# Editing a nanobody against a tetratricopeptide repeat protein

The target was a tetratricopeptide repeat protein from Candidatus Microthrix sp., possibly a single domain of it: TPDAVRAHSVSLNKIGDVYRAQGDWTQAEAAYQSSLNIRERLAEQLGTPEALRDHSISLNKLSELQDLVEPGS

The starting binder was a 120-residue nanobody: QVQLVETGGGLVQAGGSLRLSCAASGNISDDYAMGWFRQAPGKQRELVAAILSGGYTKYADSVKGRFTISRDNTKGSVYLQMNSLKPEDTAVYYCAAVFTDEDAPPYEYWGRGTQVTVSS

Modelled complex:
Amino acid sequence: TPDAVRAHSVSLNKIGDVYRAQGDWTQAEAAYQSSLNIRERLAEQLGTPEALRDHSISLNKLSELQDLVEPGS
Amino acid sequence: QVQLVETGGGLVQAGGSLRLSCAASGNISDDYAMGWFRQAPGKQRELVAAILSGGYTKYADSVKGRFTISRDNTKGSVYLQMNSLKPEDTAVYYCAAVFTDEDAPPYEYWGRGTQVTVSS
């Protein structure tokens, strides 16, 4: 269901947060990308403000992580 | 509180263009995902276009190539340029914003809507 799929994306973001706190940028990126892929599909399917919000949050997570990996590039 | 006000609606002939504007109270920067929704008589409200973090845009298939969403964070404004309008685009168009802080509730704010009527 969309609720279950969304819950999976939330768990992936939390996993990414844990890896980021541990300095494991590679695993953090993988988790965030997986969550982003789910949220992009949900936003396309549902077209709701909540799905758009989730999608936007995942985009931010990857952008912030990429700044940590390649600051100034 | 965020307040949203839409302008730019009206009557236009098929093939014509309109530009909708959504003025927001306060600073509507990257903290909000913003979008345009529409509701035609007898239909459910549907997403038309959205602008997300970093300027990432999304469009409904029915409007791709004809509509363009943009945001001016300096003015706190979101715009929808609507070209090659069709009678099927007739609807009330709503501006919406949703707070994107993951540690906060997903507060949603909606404008009152502006009528767009496309005549043949």

The site was mostly helical. The binder's CDR2 loop lay against target L52, H55, S56 and L59, CDR3 gathered around target R53, and framework residues covered target P49. All structures and binding outcomes here were computed, and none was measured in an assay.

Numbering runs sequentially along each chain, without an antibody scheme. Edited residues are always the binder's, and the residues they touch are the target's.

## 1. F99→N and T100→V

In CDR3, F99 made a backbone hydrogen bond to target R53, and T100 packed against the same arginine. The predicted verdict was a gain, and this candidate became the current lead.

N99 kept the bond, which needs no particular side chain, while V100 packed on target S56 and I57. Valine's nonpolar branch may suit I57, but neither edit was tested alone.

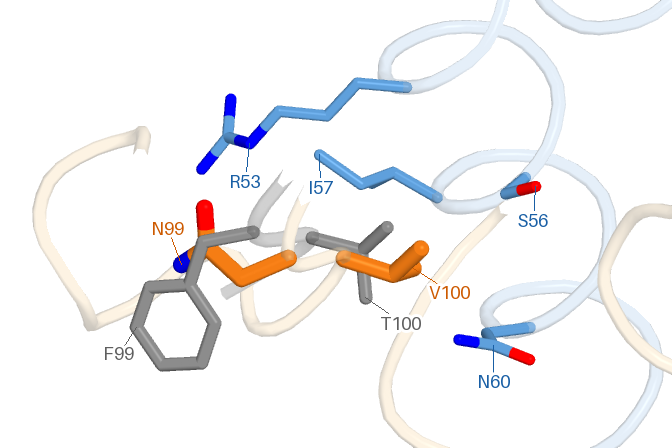
T100→V and F99→N near target R53, S56, I57 and N60, with old side chains gray, new ones orange and target residues blue. The close-ups each come from a single predicted structure, whose polar contacts are dashed; a bond that most other predictions lack is treated as absent in the text.

## 2. S53→I, D101→T and P106→L

S53 hydrogen-bonded to target S56 and N60, D101 bonded to R53 through its backbone, and P106 packed on R53. Predicted affinity after the edits stood below that of the current lead.

T101 kept its bond and L106 shifted to target E50. I53 touched S56 and N60 without hydrogen bonding, so losing the serine hydroxyl was a plausible cost.

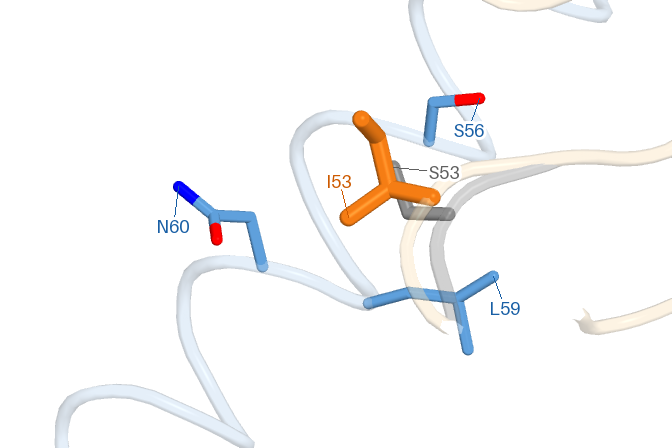
S53→I beside target S56, L59 and N60.

## 3. Y56→K, V100→E and D101→E

Y56 hydrogen-bonded to target E40 and lay against H55 and L59. V100 touched S56 and I57, and D101 bonded to R53. The variant was dropped, as it was predicted to bind far worse.

No reliable binding arrangement emerged. Placing charges where a ring and a valine had met nonpolar surface may have been responsible.

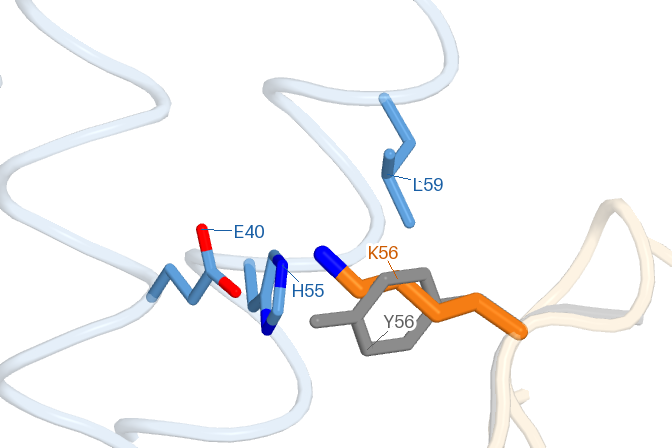
Y56→K laid onto the earlier design's pose, near target E40, H55 and L59.

## 4. L52→S and V100→L

Binder L52 nestled against target L52, H55 and L59, while V100 met S56 and I57. What followed from these edits was a large predicted impairment.

The complex could not be modelled with confidence. Serine is probably too small and polar for that hydrophobic patch, though the larger L100 may also have fitted poorly.

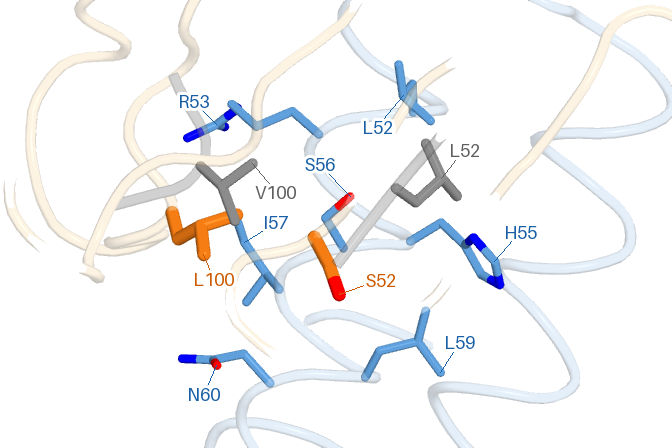
V100→L and L52→S among target L52, H55, S56, I57 and L59.

## 5. Y56→R, K58→L and V100→E

Y56 spanned target E40, H55 and L59, and V100 touched S56 and I57. K58 formed a salt bridge with E44 and packed on A43 and L52. The predicted verdict was a heavy loss.

The binder's placement was uncertain. As in candidate 3, charges replaced Y56 and V100, so leucine at 58 could not be judged separately.

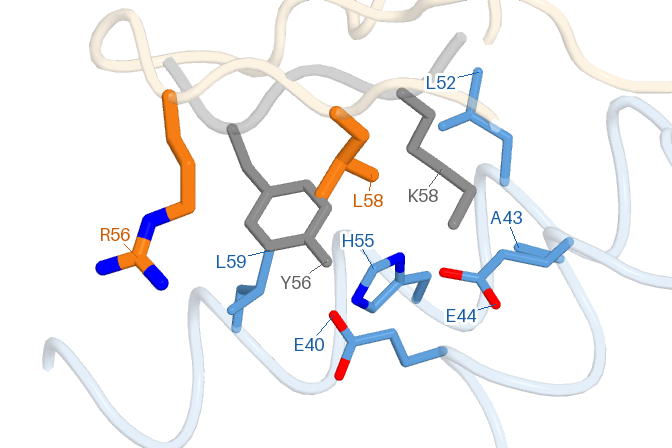
K58→L and Y56→R near target E40, A43, E44, L52, H55 and L59.

## 6. L52→F, N99→E and D101→N

Binder L52 sat on the hydrophobic patch, and N99 and D101 made backbone bonds to target R53. Predicted affinity fell far below that of the current lead.

No dependable pose was found. Phenylalanine is hydrophobic, but its rigid ring may not fit where leucine did. The CDR3 edits could also have contributed.

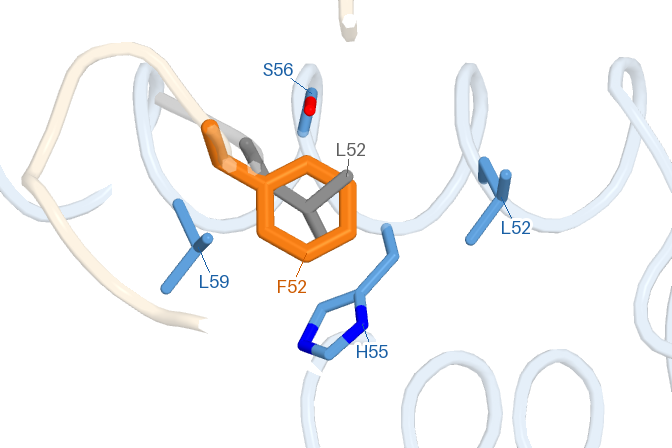
L52→F laid onto the earlier design's pose, against target L52, H55, S56 and L59.

## 7. G54→V, K58→M and V100→T

G54 had no steady contact, K58 paired with target E44, and V100 touched S56 and I57. This variant was predicted to bind better and became the current lead.

V54 reached target L59. M58 gave up the salt bridge but packed on A43, E44 and L52. The restored T100 touched S56, and binder E102 gained a hydrogen bond to target N13. Added nonpolar packing may have outweighed the lost charge pair, since exposed salt bridges often contribute little.

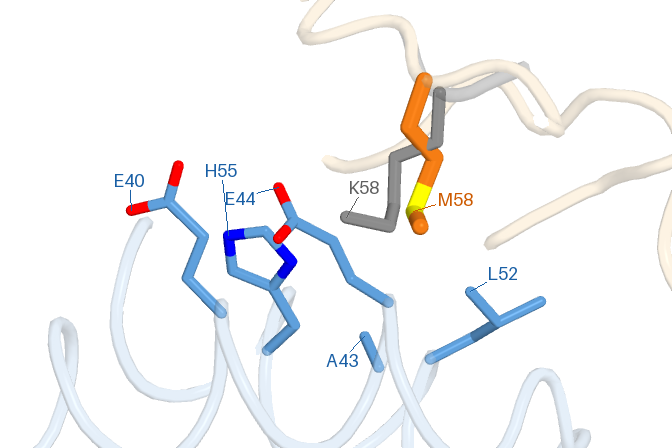
K58→M beside target A43, E44 and L52.

## 8. V54→I, Y56→N and N99→L

V54 touched target L59, Y56 spanned E40, H55 and L59, and N99 bonded to R53. The edits impaired predicted binding.

I54 and L99 preserved their predecessors' contacts, but N56 touched only L59, and binder S53 lost its hold on target S56. Asparagine was probably too short to replace tyrosine.

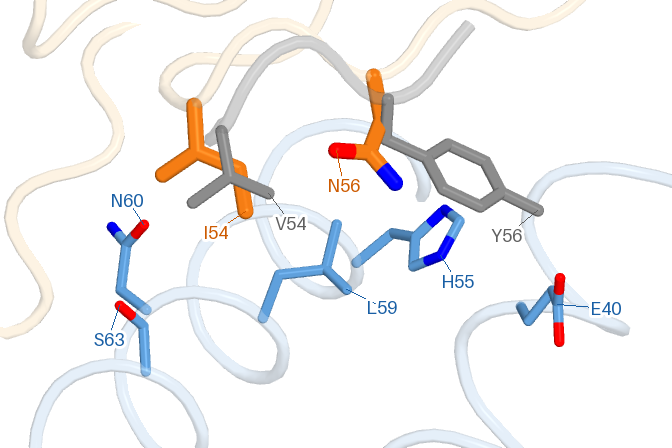
Y56→N and V54→I near target E40, H55, L59 and S63.

## 9. V54→L, M58→K and E108→L

V54 touched target L59, M58 lay on A43, E44 and L52, and E108 packed on P49. The predicted verdict was a loss.

L108 stayed on P49 and K58 regained the E44 salt bridge. However, L54 moved from L59 to S63, and binder E102 lost its bond to target N13. The charge pair apparently could not compensate.

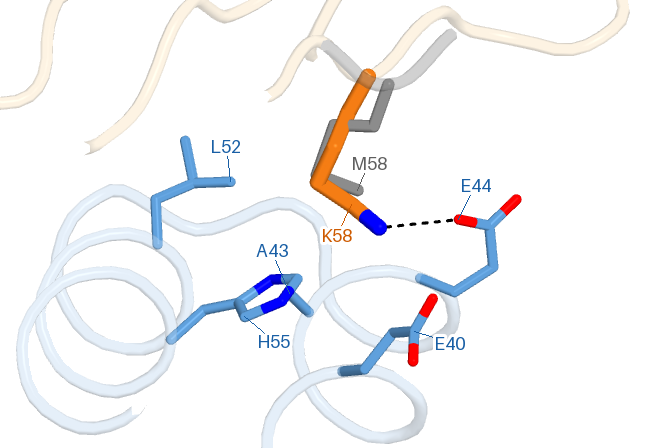
M58→K beside target A43, E44 and L52.

## 10. S53→E, M58→H and D101→W

S53 hydrogen-bonded to target S56 and N60, M58 covered A43, E44 and L52, and D101 bonded to R53. Predicted affinity ended far below that of the current lead.

The pose was unresolved. A long, charged glutamate in serine's close-fitting place was one suspect, although either new ring could have interfered.

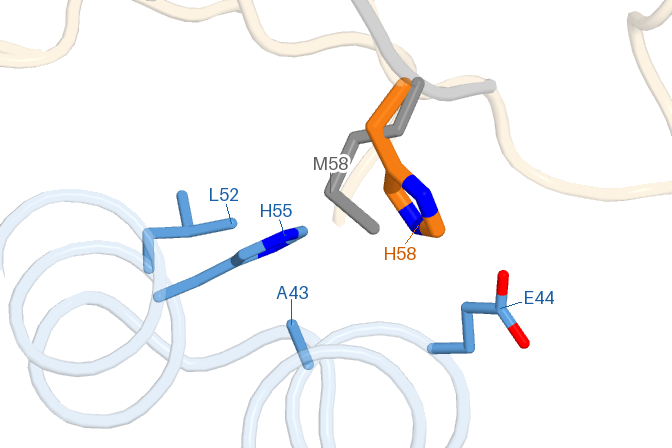
M58→H laid onto the earlier design's pose, near target A43, E44, L52 and H55.

## 11. N99→D, D101→N and E108→D

N99 and D101 made backbone bonds to target R53, and E108 rested on P49. The variant was predicted to bind worse and was set aside.

D99 kept its bond, but N101 lost steady contact and the shorter D108 only grazed P49. Binder F37 picked up target L52, but a looser CDR3 probably mattered more.

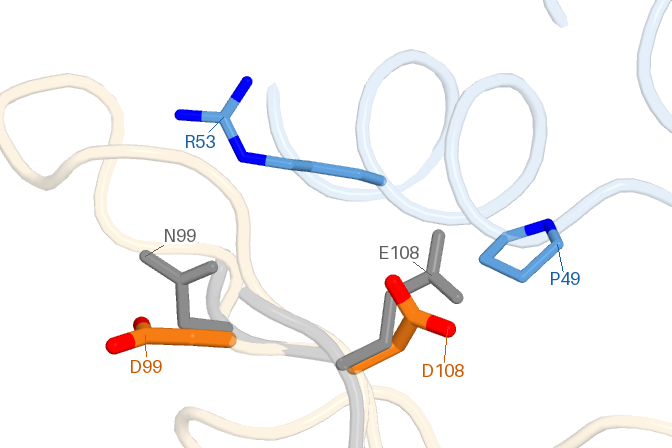
E108→D and N99→D near target P49 and R53.

## 12. T100→V, D101→N and E108→D

T100 touched target S56, D101 bonded to R53, and E108 met P49. These changes brought a large predicted impairment.

V100 packed on R53 and S56, N101 and D108 retained their partners, and binder M58 lost target L52. Such modest shifts did not explain the size of the drop.

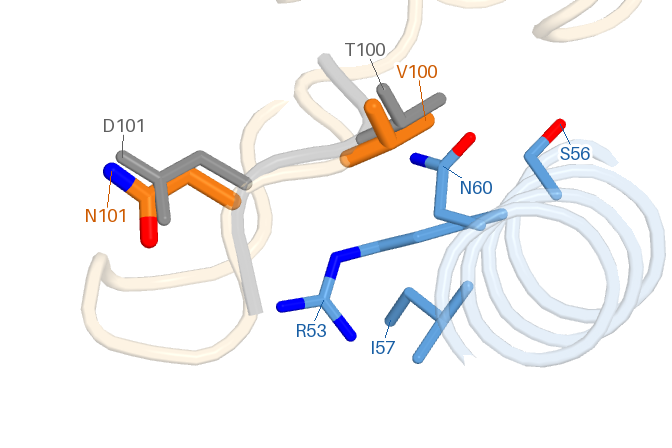
T100→V and D101→N near target R53, S56, I57 and N60.

## 13. L52→F, M58→Q and E102→D

Binder L52 and M58 both touched target L52. E102 hydrogen-bonded to N13, packed on I57 and formed a salt bridge with K61, despite lying near the like-charged D17. The predicted verdict was a large loss.

As with the earlier F52 candidate, no trustworthy pose appeared. That pointed toward the ring without clearing the more polar Q58 or shorter D102.

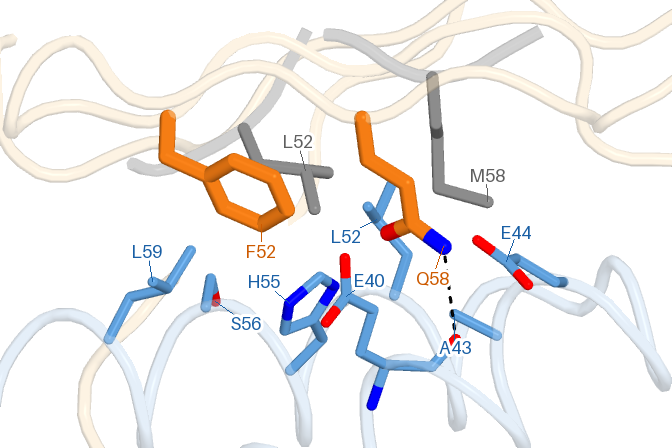
L52→F and M58→Q near target A43, E44, L52, H55 and L59.

## 14. E102→P, A104→M and P106→V

E102 engaged target N13, I57 and K61. A104 made a backbone bond to R53, on which P106 packed. Predicted affinity stood below that of the current lead.

M104 and V106 kept those R53 contacts, while P102 retained only I57. Escaping repulsion from D17 apparently did not repay the lost hydrogen bond and salt bridge.

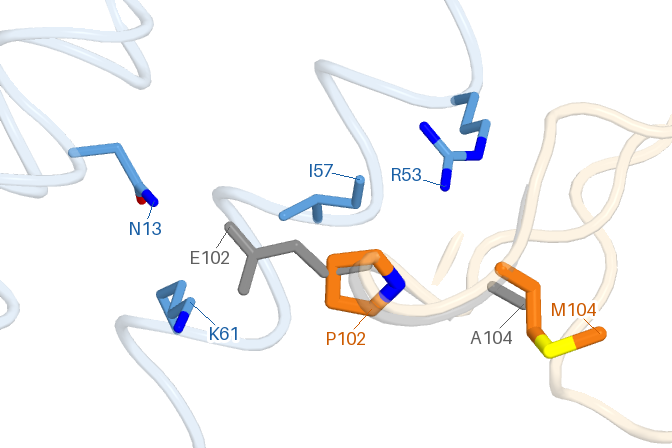
E102→P and A104→M near target N13, R53, I57 and K61.

## 15. Y56→H, E102→Y and P106→Q

Y56 spanned target E40, H55 and L59, E102 engaged N13, I57 and K61, and P106 touched R53. Predicted to bind far worse, the variant was dropped.

Y102 kept those partners but lacked the salt bridge, and Q106 added E50. H56 held only L59, and binder S53 let go of target S56. This echoed candidate 8, suggesting that tyrosine also steadied CDR2.

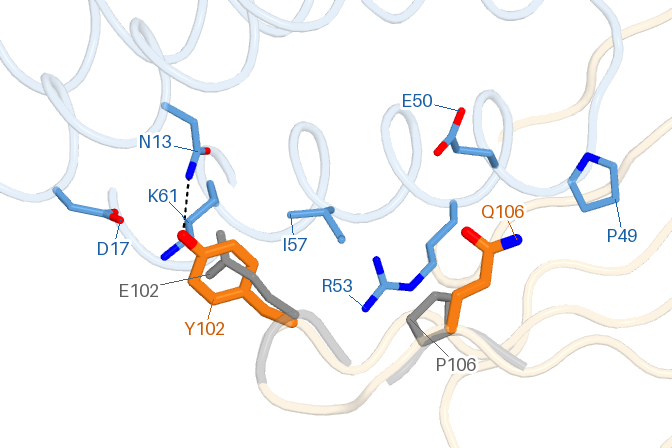
E102→Y and P106→Q near target N13, E50, R53, I57 and K61.

## 16. V98→P and N99→D

V98 packed on target P49 and R53, and N99 bonded to R53. Predicted binding was severely impaired.

No convincing complex formed. D99 had allowed a pose in candidate 11, so proline, which restricts the backbone and lacks an amide hydrogen, was the likelier disruption.

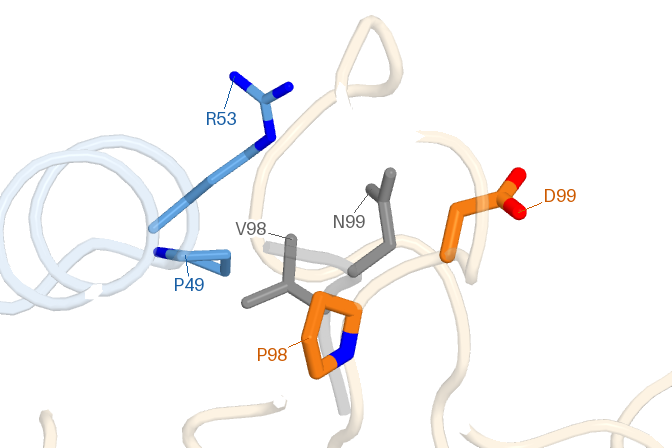
V98→P and N99→D laid onto the earlier design's pose, beside target P49 and R53.

## 17. N99→D, T100→M and A104→W

N99 and A104 made backbone bonds to target R53, and T100 touched S56. The predicted verdict was a steep loss.

W104 kept its bond and M100 added I57, but D99 scarcely reached R53, and CDR2's contacts with target S56 rearranged. The bulkier residues may have displaced the loop.

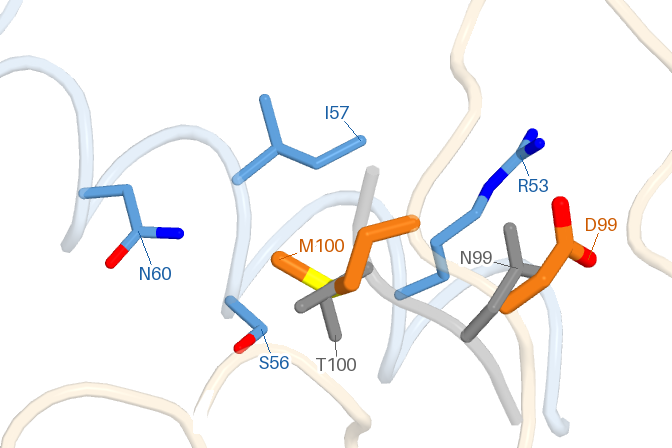
T100→M and N99→D near target R53, S56, I57 and N60.

## 18. Y56→W and E108→K

Y56 hydrogen-bonded to target E40 and packed on H55 and L59, while E108 touched P49. Predicted affinity sank far below that of the current lead.

K108 gained a salt bridge with E50. W56 touched the same partners but lost the hydrogen bond. Binder S53 and E102 also lost hydrogen bonds, and M58 left target L52, suggesting that the larger ring may have shifted the interface.

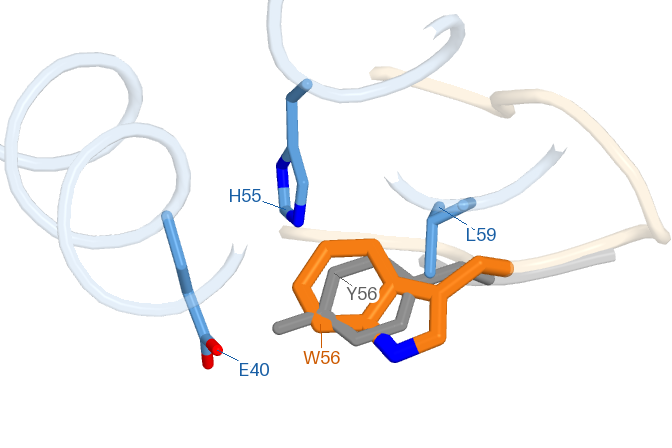
Y56→W against target E40, H55 and L59.

## 19. M34→V, D101→H and E108→I

M34, in CDR1, had no steady contact, D101 bonded to target R53, and E108 touched P49. This variant was predicted to bind better and became the current lead.

V34 stayed clear of the target, H101 kept the backbone bond, and binder E102 gained one to R53. I108 packed on P49 and E50. Removing negative charge near E50 may have helped, but L108 and K108 did so in losing candidates, leaving the credit uncertain.

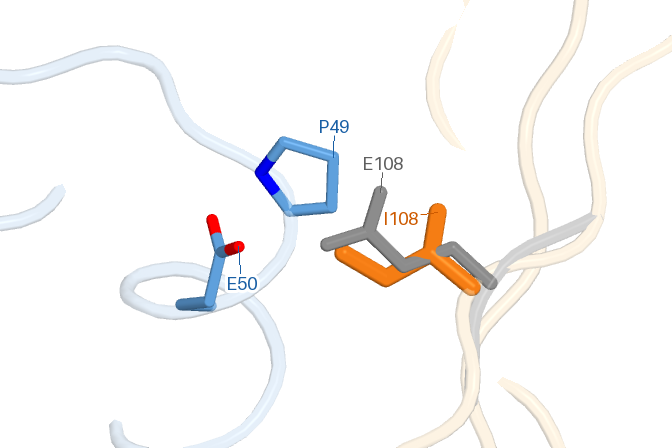
E108→I beside target P49 and E50.

## What this target wants from a binder

Candidate 19 was the best overall, with a confidently modelled interface and far better predicted binding than the start. It carried M34→V, G54→V, K58→M, F99→N, D101→H and E108→I.

Its sequence was: QVQLVETGGGLVQAGGSLRLSCAASGNISDDYAVGWFRQAPGKQRELVAAILSVGYTMYADSVKGRFTISRDNTKGSVYLQMNSLKPEDTAVYYCAAVNTHEDAPPYIYWGRGTQVTVSS

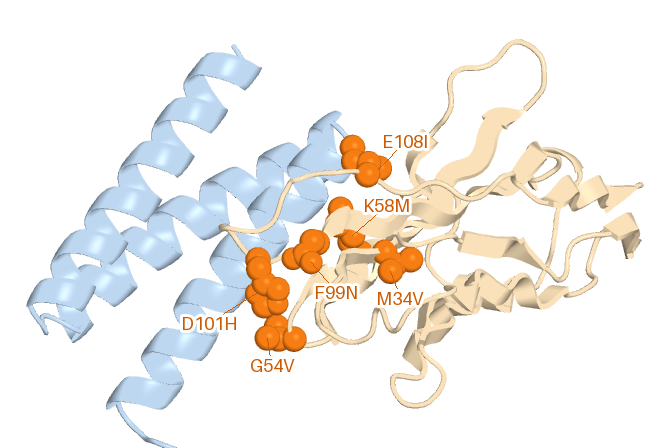
The final complex, with the target pale blue, the binder pale orange and side chains that differ from the start as orange spheres.

Because edits always came in groups, these preferences are inferences. In CDR2, the predictions favor nonpolar side chains of moderate size: binder L52, V54 and M58, covering the surface from target A43 to L59. They also favor a small hydroxyl at 53, bonding to target S56 and N60, and tyrosine at 56, combining ring packing with a bond to target E40.

In CDR3, they favor a backbone that holds target R53 through binder 99, 101, 102 and 104, flanked by V98 and P106. Position 100 suits a small branched residue, and the final threonine hydrogen-bonded to target N60. Glutamate at 102 reaches target N13 and K61, while binder I108 joins framework F37 and W110 around target P49.

The predictions argue against replacing binder L52, S53, Y56 or E102, and against proline at 98, acids at 99 or long side chains at 100. New salt bridges did not rescue candidates that lost packing or hydrogen bonds elsewhere.